Biochemist: The target is a bacterial DUF4286 family protein, with this sequence: MAKYAFIVLTNPVEGKESEYNDWYNRQHIPDVLNVPGFVSAQRFRLADTQMNRDENRAHKYLAIYEIETDDLAGTLKELRARAGTAEIVPSDAIDMKKVATHIFTPVAEKVLASAVSRPRRVA

The starting minibinder is: NYSDEDEKKLIKLVKKHEDKVKKYFKKELGESNPSLEKMASLLYGYFFWKGYDGPVKENFEEFLEAID

A model of the two together, with the target as the first chain:
Amino acid sequence: MAKYAFIVLTNPVEGKESEYNDWYNRQHIPDVLNVPGFVSAQRFRLADTQMNRDENRAHKYLAIYEIETDDLAGTLKELRARAGTAEIVPSDAIDMKKVATHIFTPVAEKVLASAVSRPRRVA
Amino acid sequence: NYSDEDEKKLIKLVKKHEDKVKKYFKKELGESNPSLEKMASLLYGYFFWKGYDGPVKENFEEFLEAID
């Protein structure tokens, strides 16, 4: 089966950030993971510290999903069919006017720092 | 992305068809009396996920056809 990273950048509606996070964590993530092919999900908040002062800060939250499927188009079709129904319950606490998504394929296996050979330092 | 003008158009369209849109969200999601603003917000999500990528009026007409 082929692997994919599905990147979703979103924002809460002004004044509804608590409701947005509760809905996202307790309702939305489980609903999306019920779609066949979705393997895992993790959410992140934009950190106060960035590499550069002028970095794009248009989105405060990121969701990263792992997808494993032999038919990406079919997996996404199922996601679209469930969205906005009782199977993937929507919320008015997320600002759906400004959502960015990207899907990526891996070009290499995951590398852990523990697997990298390093010179020993001399005390 | 949706402009302020798009939002005004969507609110007017929802108001014009308020009973039908309310019936849909009540049936589908259990919403008993959503505001026009809440219904518009839910529709932006509907358009995004269903892949409706046209002008707001055309997206809304496609939504109405889909829920008939």

All structures and effects discussed here are computed rather than measured, and real binding may differ.

The first variant is p.Gly45Ala, in the binder's second helix. What does it do?

Structural biologist: Gly45 only grazes the target's Met96. The change is predicted to weaken binding. Alanine packs against Met96, but the binder's Trp49 loses that same contact, so the methyl group may displace a more useful interaction.

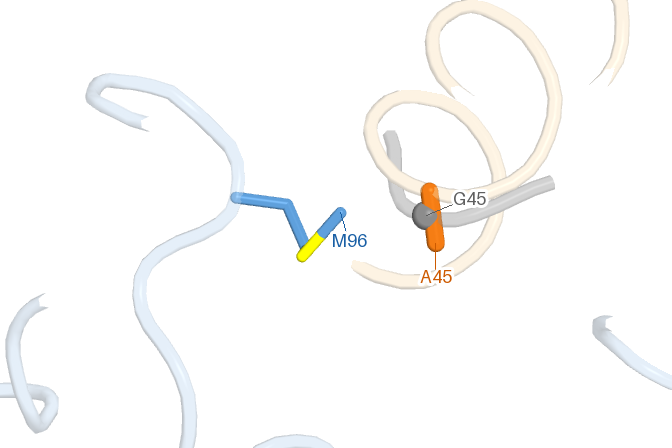
p.Gly45Ala beside target Met96, with the old side chain gray, the new one orange and target residues blue. In every panel, a dashed line is a polar contact in that particular model; some don't hold up in repeat predictions, and the text doesn't count them.

Biochemist: What about p.Phe48Tyr, a turn further along?

Structural biologist: Phe48 rests on the target's Met96, Val99 and Thr101. The computed effect is neutral. Tyrosine keeps that packing and hydrogen-bonds to Thr101, while binder Trp49 trades target Leu79 for Phe6. The new bond may merely repay the cost of taking a hydroxyl out of water.

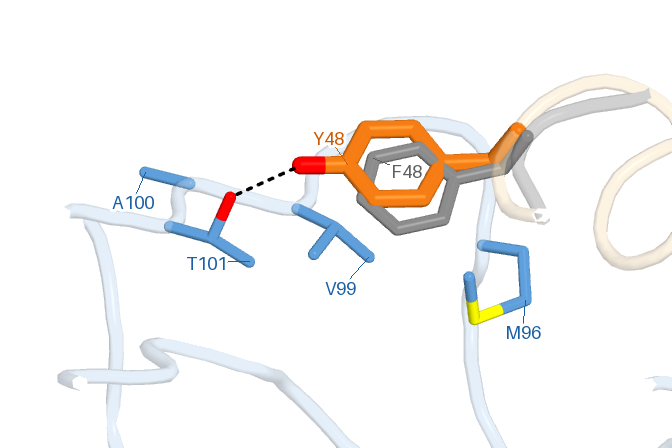
p.Phe48Tyr with target Met96, Val99 and Thr101.

Biochemist: And p.Leu42Gln, in the same helix?

Structural biologist: Leu42 lies against the target's Pro90. This change is computed to be unfavorable. Glutamine hydrogen-bonds to target Asp92 instead, and binder Lys38 forms a salt bridge there. However, binder Trp49 leaves target Met96, and binder Lys50 loses its hydrogen bond to target Arg80's backbone. The exposed polar contacts probably cannot replace nonpolar packing on proline.

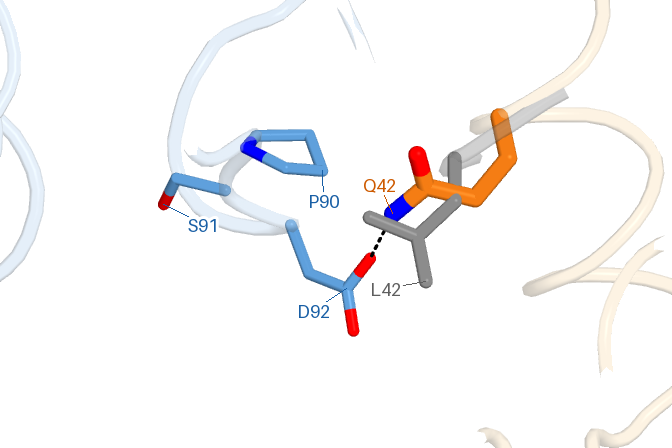
p.Leu42Gln with target Pro90, Ser91 and Asp92.

Biochemist: How does p.Asn1Ser fare?

Structural biologist: Asn1, in the binder's opening loop, touches the target's Lys98. Predicted binding is essentially unchanged. Serine only brushes target Lys97, suggesting that the original contact contributes little.

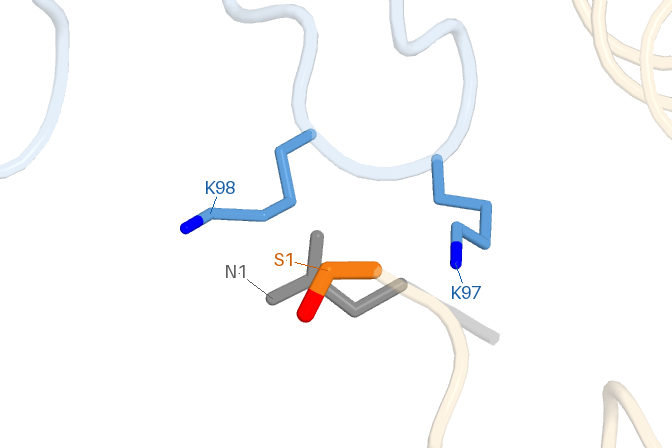
p.Asn1Ser near target Lys97 and Lys98.

Biochemist: What happens with p.Lys38Glu?

Structural biologist: Lys38, in the second helix, packs against the target's Asp92. Reversing its charge is predicted to weaken binding. Glutamate still touches Asp92, putting like charges close together. Their repulsion likely outweighs a new hydrogen bond from binder Ser41 to that aspartate's backbone.

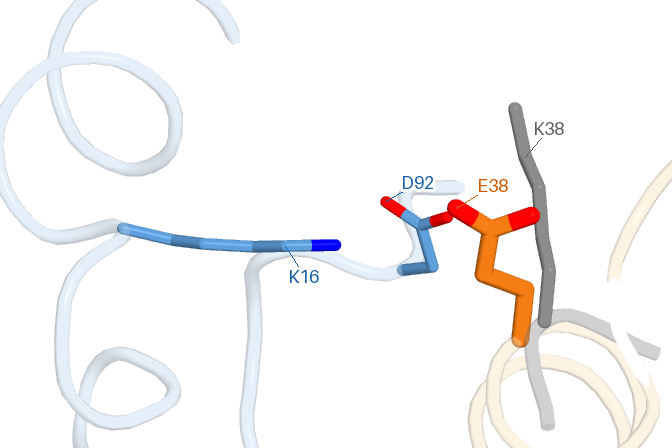
p.Lys38Glu with target Lys16 and Asp92.

Biochemist: Next is p.Phe48Leu.

Structural biologist: This replaces the ring lying on the target's Met96, Val99 and Thr101, and is computed to be unfavorable. The variant has no reliable modelled placement, so I cannot describe its contacts. Perhaps branched leucine covers this patch less well than a flat ring.

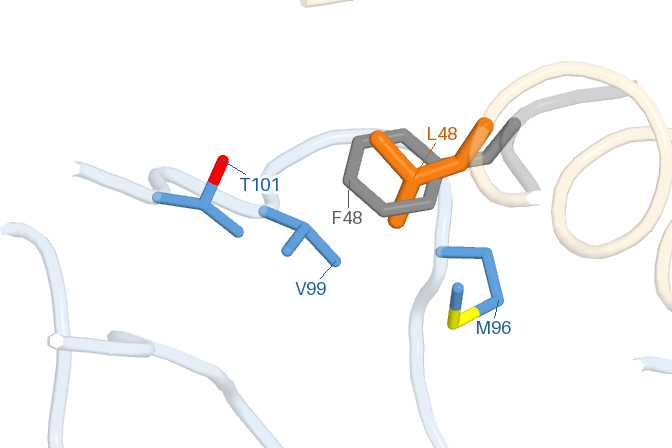
p.Phe48Leu with target Met96, Val99 and Thr101.

Biochemist: What does p.Asn1Arg do?

Structural biologist: Again the original contact is with the target's Lys98, and the change is computed to be neutral. Arginine, like serine, just skims target Lys97. This end of the binder seems indifferent to size and charge.

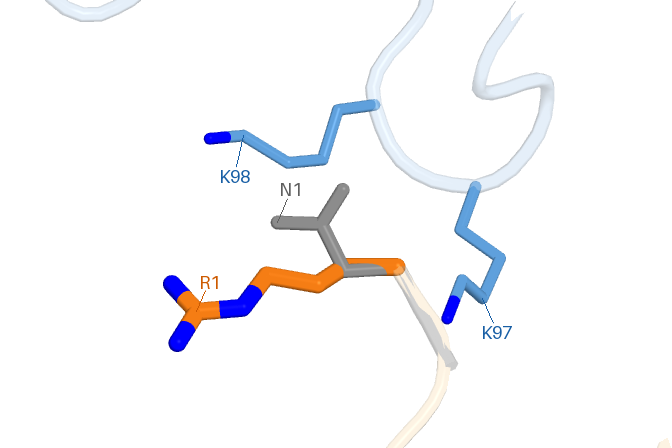
p.Asn1Arg near target Lys97 and Lys98.

Biochemist: And p.Phe48Ala?

Structural biologist: That removes the ring contacting the target's Met96, Val99 and Thr101. Binding is predicted to weaken greatly. The binder's position is again uncertain, but a methyl group presumably leaves bare much of the surface that phenylalanine covers.

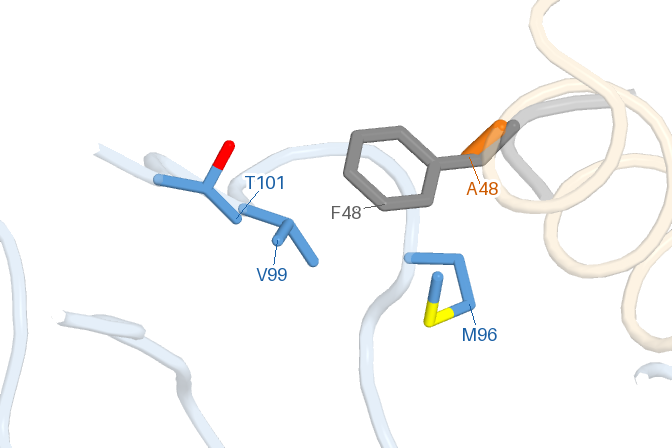
p.Phe48Ala with target Met96, Val99 and Thr101.

Biochemist: What about its neighbor, with p.Trp49Tyr?

Structural biologist: Trp49 packs against the target's Leu79, Ala83 and Met96, and its backbone hydrogen-bonds to target Arg80. The computed effect is unfavorable. Tyrosine retains the backbone bond and Ala83 but loses Leu79 and Met96, and binder Lys50 loses its bond to Arg80. A single ring probably cannot span what the indole does.

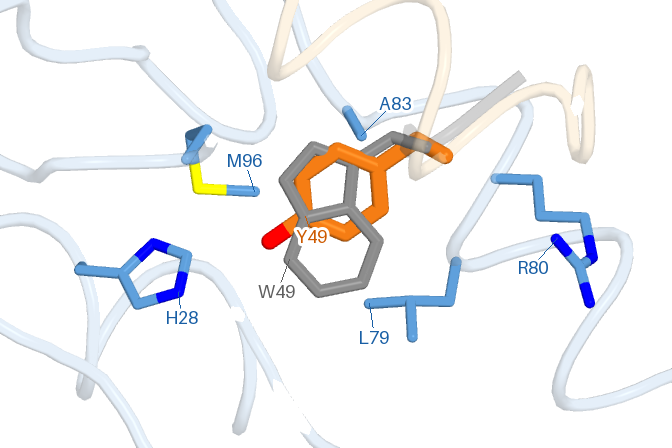
p.Trp49Tyr with target Leu79, Arg80, Ala83 and Met96.

Biochemist: How does p.Gly45Phe turn out?

Structural biologist: Gly45 has no side chain and scarcely meets the target's Met96. The change is predicted to strengthen binding, and this variant becomes the parent sequence. Phenylalanine reaches the target's Trp23, His28, Ile88, Pro90 and Met96. Elsewhere, binder Tyr24 hydrogen-bonds to target Gly84's backbone, binder Leu29 gains target Val89, and binder Trp49 shifts from target Leu79 to Phe6. The ring apparently fills a largely nonpolar hollow that alanine is too short to reach.

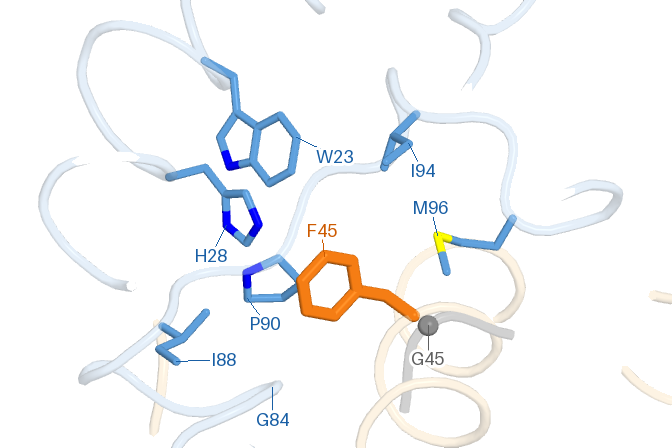
p.Gly45Phe among target Trp23, His28, Ile88, Pro90 and Met96.

Biochemist: With Phe45 in place, what does p.Trp49Met do?

Structural biologist: Trp49 now contacts the target's Phe6, Val8, Ala83, Met96 and Thr101, and keeps its backbone bond to Arg80. The change is computed to be strongly unfavorable. Methionine packs only on target Leu79 and Ala83, the backbone bond disappears, and binder Leu29 loses target Val89. Being hydrophobic seems insufficient here without the indole's breadth.

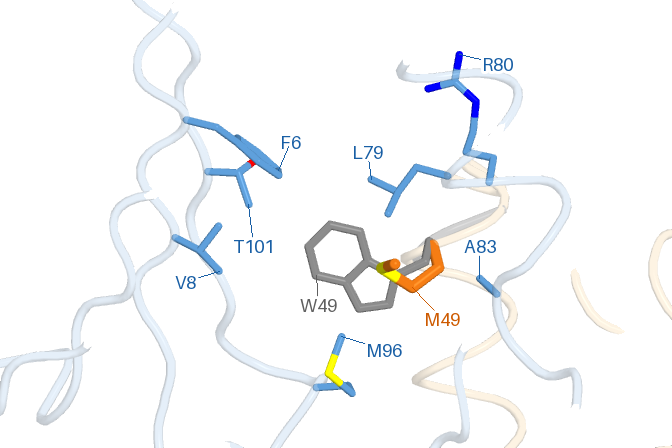
p.Trp49Met with target Phe6, Val8, Leu79, Ala83, Met96 and Thr101.

Biochemist: And p.Phe48Arg?

Structural biologist: Phe48 still covers the target's Met96, Val99 and Thr101. Arginine is predicted to weaken binding. It keeps Met96 and Val99 and hydrogen-bonds to Val99's backbone, but loses Thr101. Binder Trp49 also exchanges target Val8 and Thr101 for His28 and Leu79. A flexible, charged chain seems an incomplete substitute for the ring.

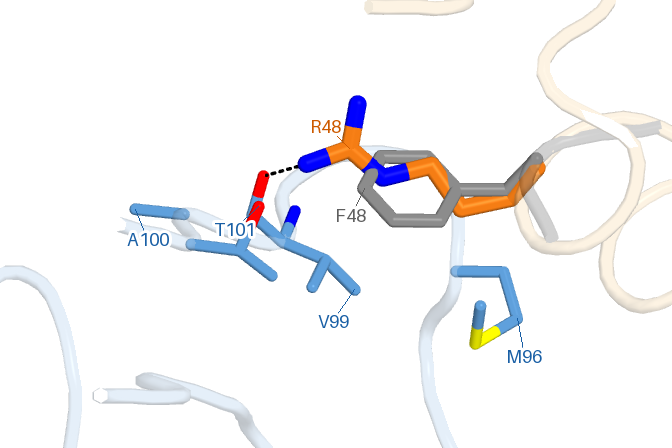
p.Phe48Arg with target Met96, Val99 and Thr101.

Biochemist: What happens with p.Lys50Tyr?

Structural biologist: Lys50, also in the second helix, hydrogen-bonds to the backbone of the target's Arg80, Ala81 and Ala83. Replacing it is predicted to weaken binding sharply, and no trustworthy arrangement of the complex emerges. Lysine's positive tip suits the exposed carbonyls where a target helix ends, a role tyrosine probably cannot fill.

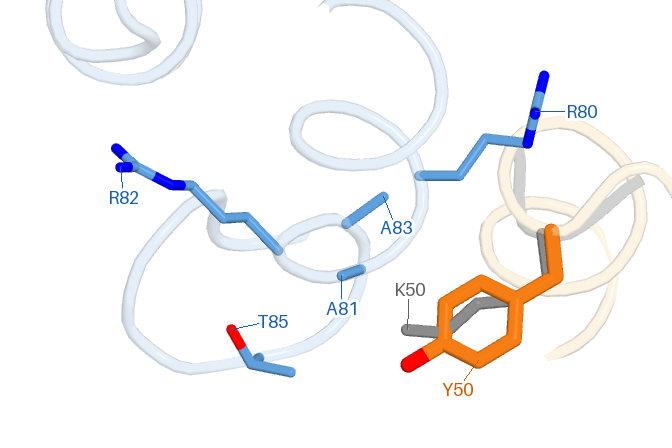
p.Lys50Tyr with target Arg80, Ala81 and Ala83.

Biochemist: In the binder's first helix, what about p.Leu29Val?

Structural biologist: Leu29 leans on the target's Thr85, Val89 and Pro90. Predicted binding stays about the same. Valine keeps Val89 and Pro90 but loses Thr85, while binder Glu28 gains a backbone-to-backbone hydrogen bond with target Ala86. These small differences may offset each other.

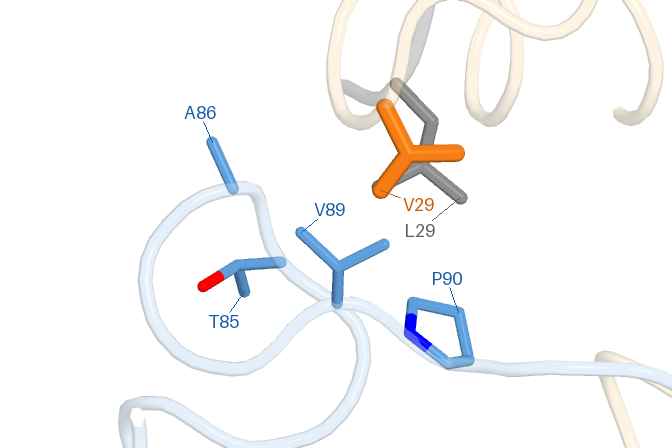
p.Leu29Val with target Thr85, Ala86, Val89 and Pro90.

Biochemist: And next door, p.Glu28Arg?

Structural biologist: The binder's Glu28 packs against the target's Thr85. This change is computed to be highly unfavorable. Arginine makes only glancing contact with target Thr85 and Ala86. Binder Tyr24 loses its bond to target Gly84 and binder Leu29 loses target Val89, although binder Glu7 gains packing on target Lys97. The long, positive side chain may unsettle the fit against this loop.

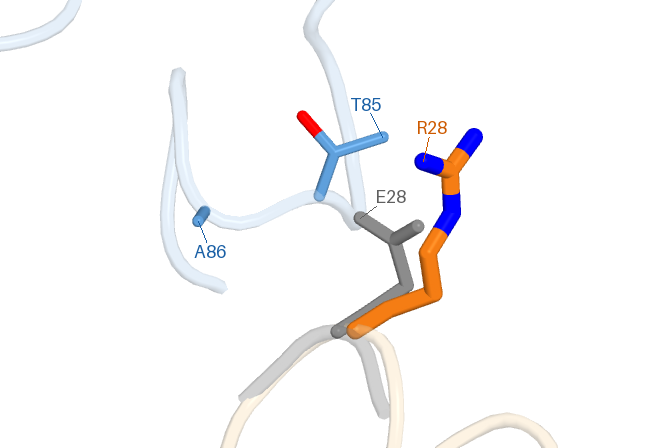
p.Glu28Arg near target Thr85 and Ala86.

Biochemist: How does p.Phe48Leu behave in the parent sequence carrying Phe45?

Structural biologist: It removes the same ring from the target's Met96, Val99 and Thr101. Here binding is predicted to weaken greatly, again without a dependable placement. Phe45 apparently cannot stand in for the ring at position 48.

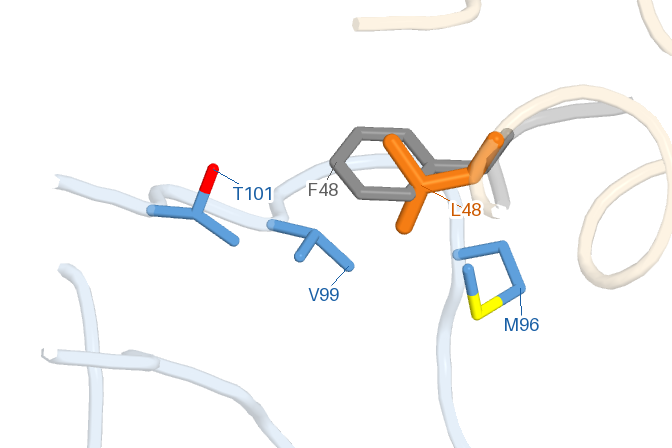
p.Phe48Leu in the Phe45 background, with target Met96, Val99 and Thr101.

Biochemist: And p.Trp49Tyr in that background?

Structural biologist: Trp49 spans the target's Phe6, Val8, Ala83, Met96 and Thr101, with the backbone bond to Arg80. The computed result is strongly unfavorable. Tyrosine keeps Ala83 and Met96, and both packs on and hydrogen-bonds to target His28, but gives up the rest. Binder Lys50 gains packing on target Arg80, while binder Leu29 and Tyr44 lose target Val89 and Met96, respectively. The new bond seems poor compensation for losing reach to the target's strands.

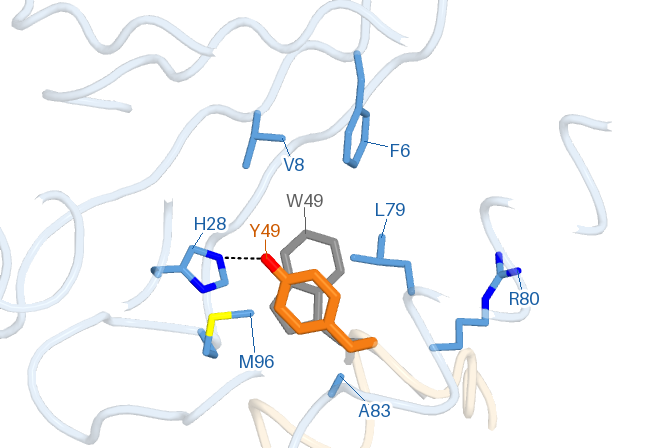
p.Trp49Tyr in the Phe45 background, with target Phe6, Val8, His28, Ala83 and Met96.

Biochemist: What does p.Glu28Ile do?

Structural biologist: Binder Glu28 touches only the target's Thr85. The change is computed to be favorable and is carried into the parent sequence. Isoleucine packs against target Thr85, Ala86 and Pro90, although binder Leu29 loses target Val89 and Pro90, and binder Phe45 loses target Ile88. A compact, nonpolar side chain likely suits this uncharged stretch of loop better than glutamate or arginine.

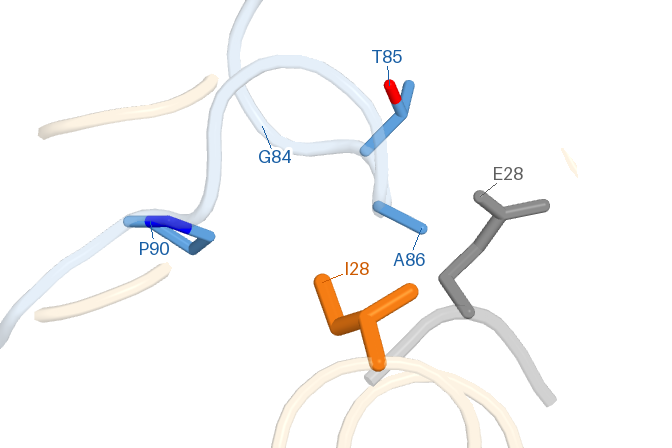
p.Glu28Ile with target Thr85, Ala86 and Pro90.

Biochemist: What about p.Glu7Arg?

Structural biologist: Glu7, in the first helix, forms a salt bridge with the target's Lys97. The computed effect is neutral, so the parent sequence stays. Arginine finds no lasting partner on the target, while binder Trp49 gains target Val99. The salt bridge may be too exposed to water to contribute much.

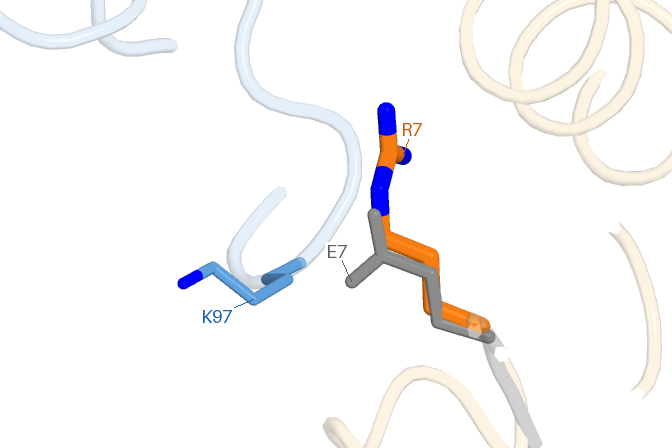
p.Glu7Arg near target Lys97.

Biochemist: Which sequence comes out best overall?

Structural biologist: The one combining p.Gly45Phe and p.Glu28Ile. It is predicted to bind far more strongly than the starting design, with a confidently modelled interface.

Its sequence is: NYSDEDEKKLIKLVKKHEDKVKKYFKKILGESNPSLEKMASLLYFYFFWKGYDGPVKENFEEFLEAID

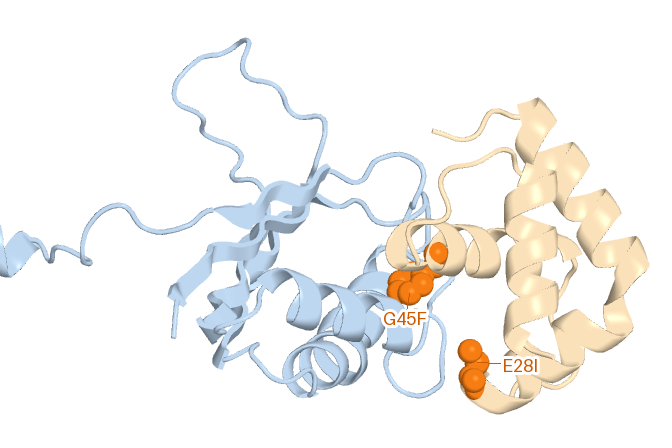
The final complex, with the target pale blue, the binder pale orange and the changed side chains, Ile28 and Phe45, as orange spheres.

Biochemist: So what does this target want from a binder?

Structural biologist: The predictions favor an aromatic cluster on the binder's second helix, gathered around the target's Met96. Phenylalanine at position 45 reaches target Trp23, Pro90 and Ile94. Phenylalanine at 48 covers target Val99, and tyrosine is tolerated there in the starting design. Tryptophan at 49 extends to target Phe6, Val8 and Thr101.

Around that cluster, they favor lysine at binder position 50 for the backbone of target Arg80, Ala81 and Ala83, and nonpolar residues near target Pro90, namely isoleucine at 28 and leucine at 42. Binder positions 1 and 7 appear permissive, and 29 accepts valine in the background tested.

They argue against alanine at 45, nonaromatic residues at 48, smaller side chains at 49, tyrosine at 50, glutamine at 42, arginine at 28, and a negative charge at 38 beside target Asp92. On this surface, added hydrogen bonds seldom make up for lost nonpolar packing in the predictions.